Scientist: How does a binder hold on to a surface of strands and loops where hydrophobic side chains lie among polar and charged ones? The target is the bacterial UPF0235 protein A2078_10635.

Its sequence is: MNRQKSKTADTCTLSVRIQPRASKNEISVMEDGGLKIRLTAPPVDGAANEALIRFLADTFSVTRSQVEIVSGHTSKNKIVRIEGISNGQVEEMLNRVPGRAKKLSHR

The starting minibinder, 75 residues long, is: SLSERERRRIIREEMREAVELARDLPLRVLKRFARDLFYDLAEEYGVPPDPEIEREAEELLERLLEEVERRRRAQ

The predicted pose of the binder on its target:
């Protein structure tokens, strides 16, 4: 029987666009609110995916097991789910807009 | 060795899956994401996005977004 724990803990879903072979690992917010992530890793196989997971875990202070690519494994446009942090918390960490982020973190 | 028909089918399936997984994102983010994903997949599978294929992708995207909106209104 599966134990459902995610409902009592925050979960964040992110649209990310990766740019591999960059000069450094870096995160920025695109105009529509999605994330652009520059990665030094090459754009092949699992290297970029592993680098993305590591970078997001470090950036948002979660473990790597809390970060999952749920769509776009072979695409530079990906959907990532992060356990233990809300969309509002992510927005706050990236642009320092408390309060408003809380209203955007729901659904 | 996959036919173009099969490659186009795979692209559509991946778009549907991605939109479903991301259905809770703001619609403007979801729309941009799905559109960009189409071009990434078209490149990956070697399907040139000529006007007919682009139109088909936009029609699919429109249907997917309408379904997302419909489900949100039912909540």
């Amino acid at each position: 029987m599966n134990r459902q724990k995610s409902k009592t803990a925050d979960t964040c879903t992110l649209s990310v666009r990766i740019q591999p072979r960059a000069s450094k690992n870096e995160i920025s917010v695109m105009e529509d609110g999605g994330l652009k992530i520059r990665l030094t890793a090459p754009p092949v196989d699992g290297a970029a995916n592993e680098a993305l997971i590591r970078f997001l875990a470090d950036t948002f202070s979660v473990t790597r097991s809390q970060v999952e690519i749920v769509s776009g494994h072979t695409s530079k446009n990906k959907i990532v789910r992060i356990e233990g942090i809300s969309n509002g918390q992510v927005e706050e960490m990236l642009n320092r807009v408390p309060g408003r982020a809380k209203k955007l973190s729901h659904r | 060795s996959l036919s173009e028909r099969e490659r186009r089918r795979i692209i559509r399936e991946e778009m549907r899956e991605a939109v479903e997984l991301a259905r809770d994102l703001p619609l403007r983010v979801l729309k941009r994401f799905a559109r960009d994903l189409f071009y990434d997949l078209a490149e990956e599978y070697g399907v040139p996005p000529d006007p007919e294929i682009e139109r088909e992708a936009e029609e699919l995207l429109e249907r997917l977004l309408e379904e997302v909106e419909r489900r949100r209104r039912a909540q």

Colleague: It has to combine packing with suitable polar partners. Nothing here is measured: structures and binding effects alike are computed. Each candidate is built on and compared with the baseline, the best design so far.

Scientist: For binding, is the binder swap L25N an upgrade or a downgrade?

Colleague: A large predicted downgrade. Leu25, in a binder loop, rests against the target's Ser15. With polar asparagine, the binder has no reliable placement, suggesting that leucine's nonpolar bulk matters.

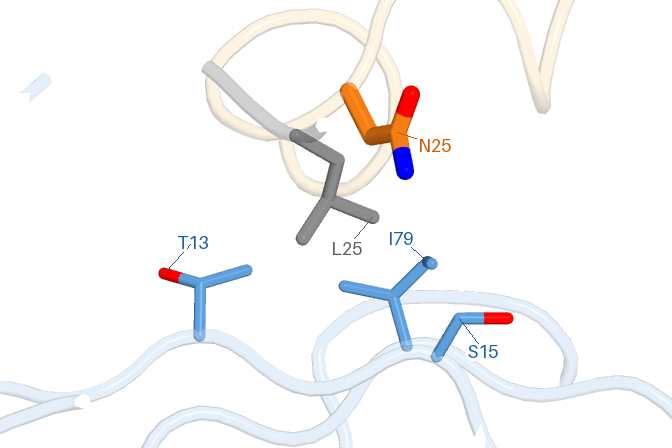
L25N laid onto the earlier pose, with the old side chain gray, the new one orange, and target Thr13, Ser15 and Ile79 blue. Dashes in these pictures mark polar contacts in a single prediction; the discussion ignores those that don't recur across predictions.

Scientist: Any binding benefit from D24Y?

Colleague: None; it's a predicted liability. Asp24, in the same loop, makes no lasting target contact, yet tyrosine leaves the docking uncertain. The contacts don't explain why.

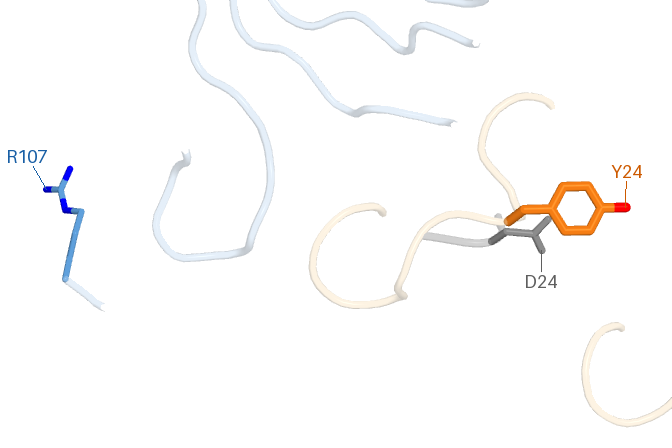
D24Y with target Arg107.

Scientist: Would V29S with D36E tighten or loosen the grip?

Colleague: Loosen it, by prediction. In binder helix 2, Val29 lies against target Asp32, Gly33 and Gly34. Serine keeps Asp32, hydrogen-bonding to its backbone, but loses the glycines. Glu36 preserves Asp36's salt bridge to target Arg17. Lost packing may be the cost, but neither swap is isolated.

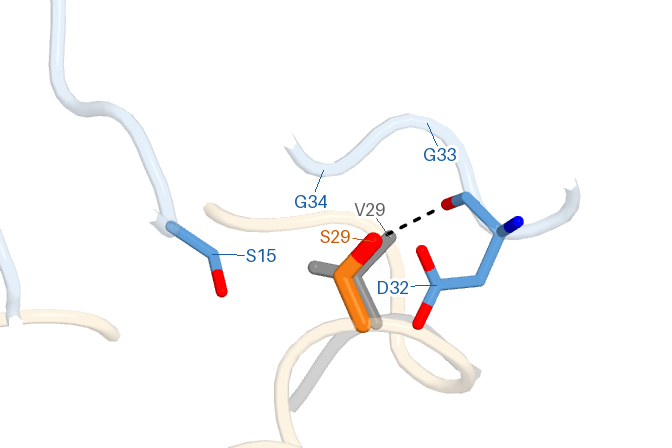
V29S with target Asp32, Gly33 and Gly34.

Scientist: Would L25T bind any differently from the baseline?

Colleague: Yes, it's expected to bind more weakly. Leucine's contact with target Ser15 gives way to an unsettled pose. Threonine, like asparagine, may be too short and polar.

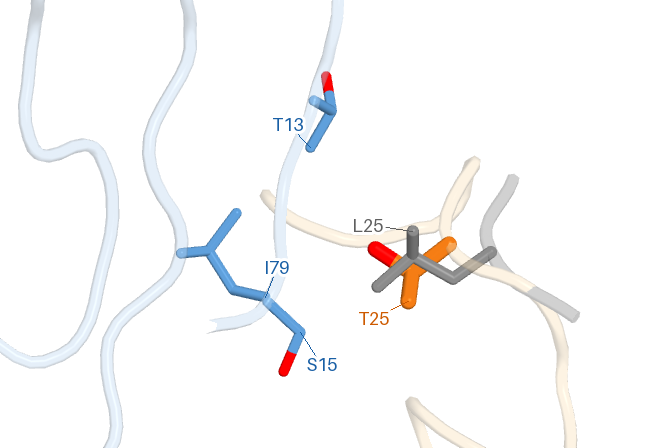
L25T with target Thr13, Ser15 and Ile79.

Scientist: Which way does L21H shift affinity?

Colleague: Upward, in the prediction, so it joins the baseline. Both side chains reach from binder helix 1 to target Val70. Histidine adds hydrogen-bonding capacity, though the unchanged contact doesn't explain the gain.

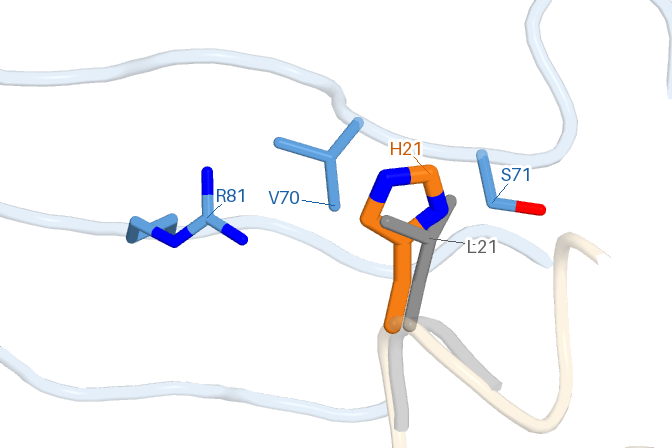
L21H with target Val70, Ser71 and Arg81.

Scientist: Is D40K an upgrade or a downgrade?

Colleague: A steep computed downgrade. Asp40, on helix 2, hydrogen-bonds to target Ser75 and Asn77. Lysine yields no dependable pose, plausibly because its longer, positive side chain cannot accept hydrogen bonds.

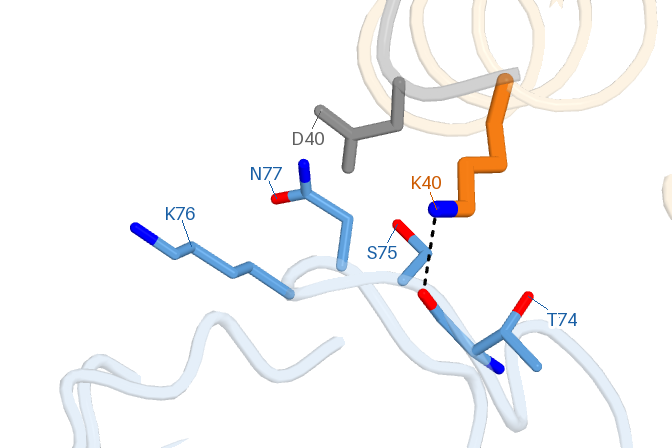
D40K with target Thr74, Ser75 and Asn77.

Scientist: Any benefit from F33K with D40G?

Colleague: None; the pair is a severe predicted liability. On helix 2, Phe33 covers target Asn77, Lys78 and Ile79, while Asp40 bonds to Ser75 and Asn77. Without the ring and carboxylate, no clear binding arrangement emerges. Either loss could be responsible.

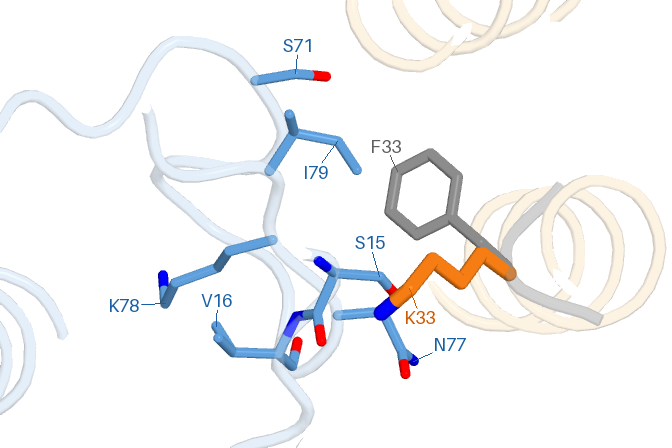
F33K laid onto the earlier pose, with target Asn77, Lys78 and Ile79.

Scientist: Would F38Y tighten or loosen the hold?

Colleague: Loosen it, as modelled. Neither ring at this helix 2 position consistently touches the target, so the contacts offer no explanation.

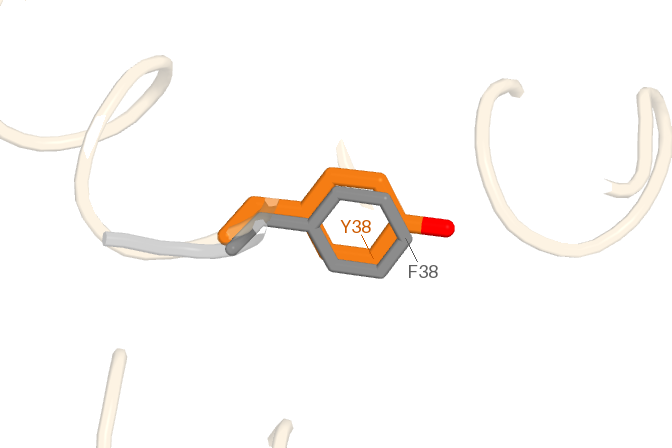
F38Y, with no target residue near enough to draw.

Scientist: Would L25Y with F33V change binding relative to the baseline?

Colleague: Yes, predicted binding is far weaker. The baseline's Leu25 meets target Thr13 and Ser15, and Phe33 spans target Asn77 to Ile79. Enlarging one and shrinking the other leaves the placement uncertain. Both may spoil the fit, but their effects can't be separated.

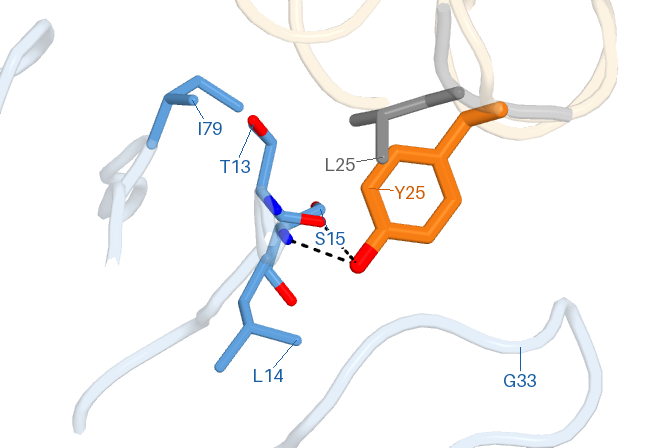
L25Y with target Thr13, Ser15 and Ile79.

Scientist: In which direction does D36T move affinity?

Colleague: Sharply downward, by prediction. Binder Asp36 pairs with target Arg17, and neutral threonine gives no convincing pose. That suggests the negative charge is important.

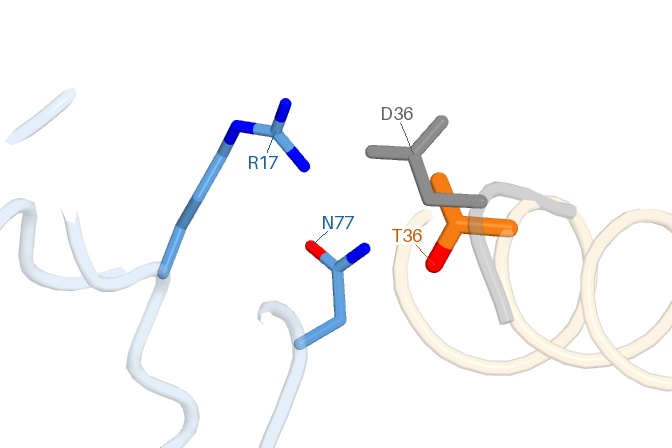
D36T with target Arg17 and Asn77.

Scientist: Is the F33Y candidate an upgrade or a downgrade?

Colleague: A major predicted downgrade. Tyrosine adds only a hydroxyl to the ring lying on target Asn77, Lys78 and Ile79, yet the docking becomes unreliable. Perhaps that hydroxyl lacks room or a hydrogen-bonding partner.

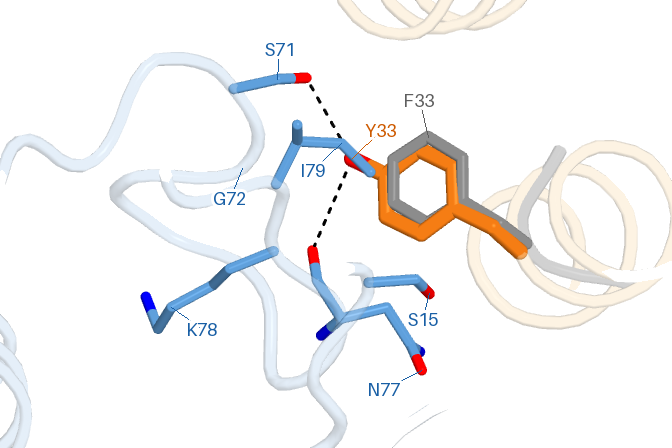
F33Y with target Asn77, Lys78 and Ile79.

Scientist: Does A22M bring any binding benefit?

Colleague: No, it's a heavy liability as computed. Ala22, on helix 1, sits against target Ile79. With methionine, the binder finds no definite position, probably because the space suits only a small side chain.

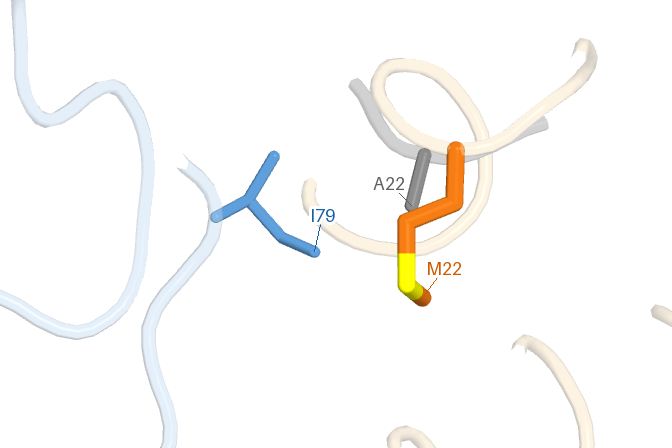
A22M with target Ile79.

Scientist: Would R28H tighten or loosen the grip?

Colleague: It's expected to loosen it. Arg28, on helix 2, leans on target Asp32 and hydrogen-bonds to the backbone of target Glu31. Histidine keeps the packing and bonds to Asp32's backbone instead. Arginine's reach and charge may better suit this acidic patch.

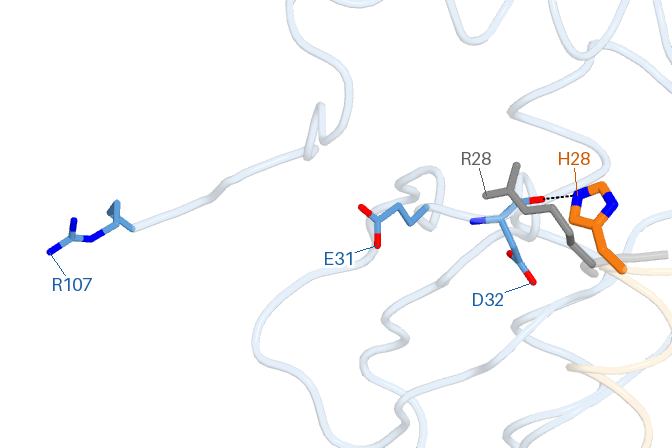
R28H with target Glu31 and Asp32.

Scientist: Would D36E with E54R bind any differently?

Colleague: Yes, more strongly by prediction, and both swaps enter the baseline. Glu36 retains the salt bridge to target Arg17, while position 54, on helix 3, has no stable target contact before or after. The contacts don't explain the gain, and neither swap can take sole credit.

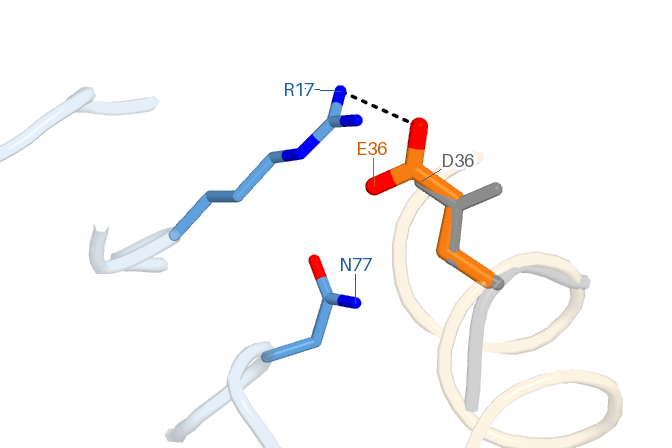
D36E with target Arg17 and Asn77.

Scientist: Which way does L37Y shift affinity?

Colleague: Predicted affinity rises greatly, and the swap is carried forward. Leu37, on helix 2, only grazes target Gly72, Ser75 and Asn77. Tyrosine settles against Gly72 and Ser75. Glycine leaves its backbone accessible, so a broad ring may fit this loop particularly well.

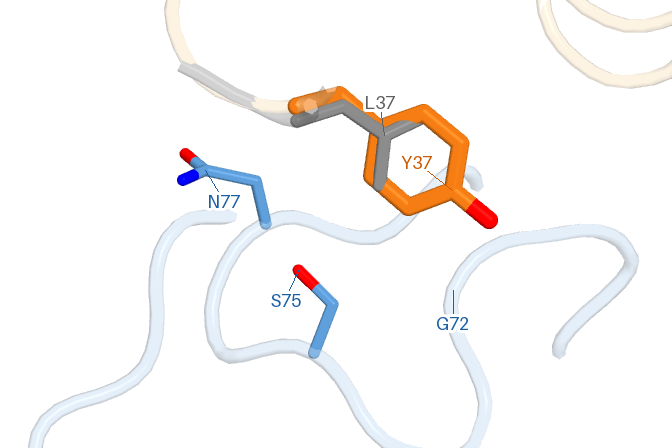
L37Y with target Gly72, Ser75 and Asn77.

Scientist: Is F33I an upgrade or a downgrade?

Colleague: A large modelled downgrade. Isoleucine keeps target Ile79 and picks up Ser15, but loses Asn77 and Lys78. Elsewhere, binder Tyr37 gains target Ser71 and Asn77, while binder Val29 loses target Gly33. The new contacts apparently cannot replace the flat ring.

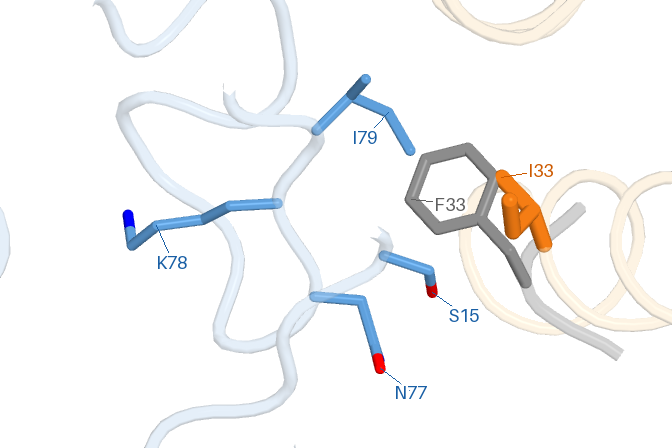
F33I with target Ser15, Asn77, Lys78 and Ile79.

Scientist: Any benefit from R28Y?

Colleague: None; it's expected to hurt binding. Arginine rests against target Asp32, which tyrosine merely brushes. As with histidine, losing a flexible, positive side chain may be the cost.

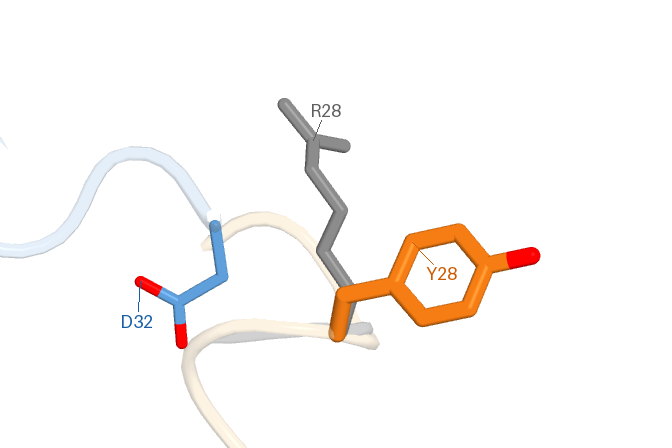
R28Y with target Asp32.

Scientist: Would R32N tighten or loosen the hold?

Colleague: Likely neither, as predicted, so the baseline stands. Binder Arg32, on helix 2, forms a salt bridge with target Asp32, hydrogen-bonds to Ser15 and touches Met30, but lies near the target's positive Arg17. Asparagine just packs and hydrogen-bonds with Asp32. Binder Asp40 gains a bond to target Asn77's backbone, while binder Val29 loses target Asp32. Relieved repulsion and new bonds may offset the losses.

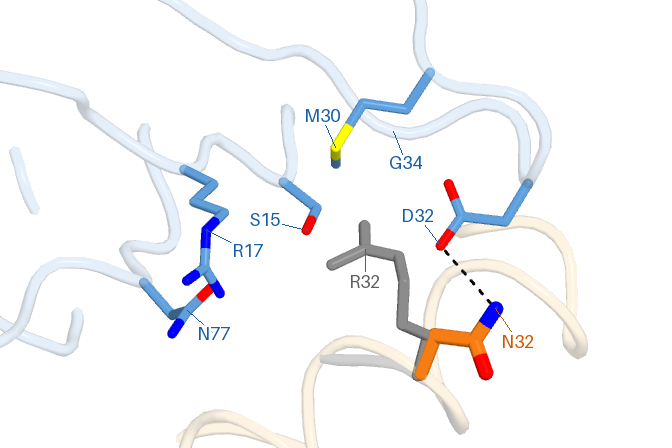
R32N with target Ser15, Arg17, Met30 and Asp32.

Scientist: Would E17L with F33V bind differently from the baseline?

Colleague: Yes, far more weakly, as computed. On helix 1, Glu17 and Leu17 both just skim target Ser71. Val33 trades the ring's packing for glancing contact with target Ser15 and Ile79. Binder Arg32 also loses its bond to Ser15 and its proximity to target Arg17. Losing the ring fits the other results at position 33, though valine's effect isn't isolated.

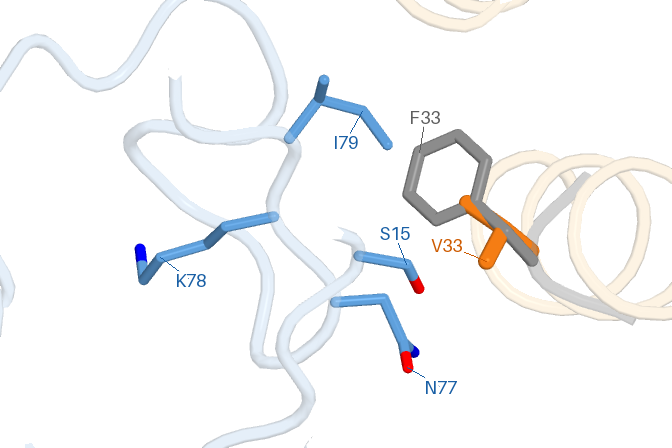
F33V with target Ser15, Asn77, Lys78 and Ile79.

Scientist: Which design comes out best overall?

Colleague: The one carrying L21H, D36E, L37Y and E54R. Its predicted binding is far better than the starting design's, and its interface is modelled with confidence.

Its sequence is: SLSERERRRIIREEMREAVEHARDLPLRVLKRFAREYFYDLAEEYGVPPDPEIRREAEELLERLLEEVERRRRAQ

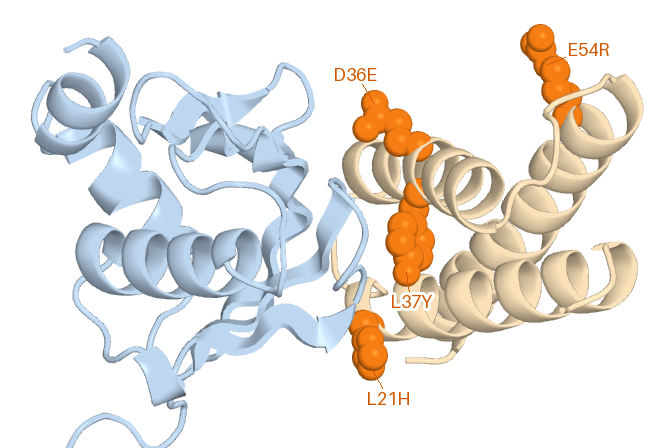
The final complex, with the target pale blue, the binder pale orange and the side chains changed from the start as orange spheres.

Scientist: So what does this target want from a binder?

Colleague: The predictions favor aromatic packing from helix 2: Phe33 against target Asn77, Lys78 and Ile79, and Tyr37 against target Gly72 and Ser75. Around these, they favor small Ala22 at target Ile79, nonpolar Leu25 at target Thr13 and Ser15, and probably Val29 along target Asp32 to Gly34. His21 offers both packing and polarity, hydrogen-bonding in the final model to target Ser71 and the backbone of Val70.

They also favor an acid at binder position 36 facing target Arg17, Asp40 bonding to target Ser75 and Asn77, and Arg28 beside target Asp32. Binder Glu44 bonds to target Thr74 but is untested, and binder position 32 tolerates asparagine. The predicted hazards are replacing Phe33, even with tyrosine, adding bulk at 22, putting polar residues at 25 or rings at 28, and giving up the acids at 36 and 40.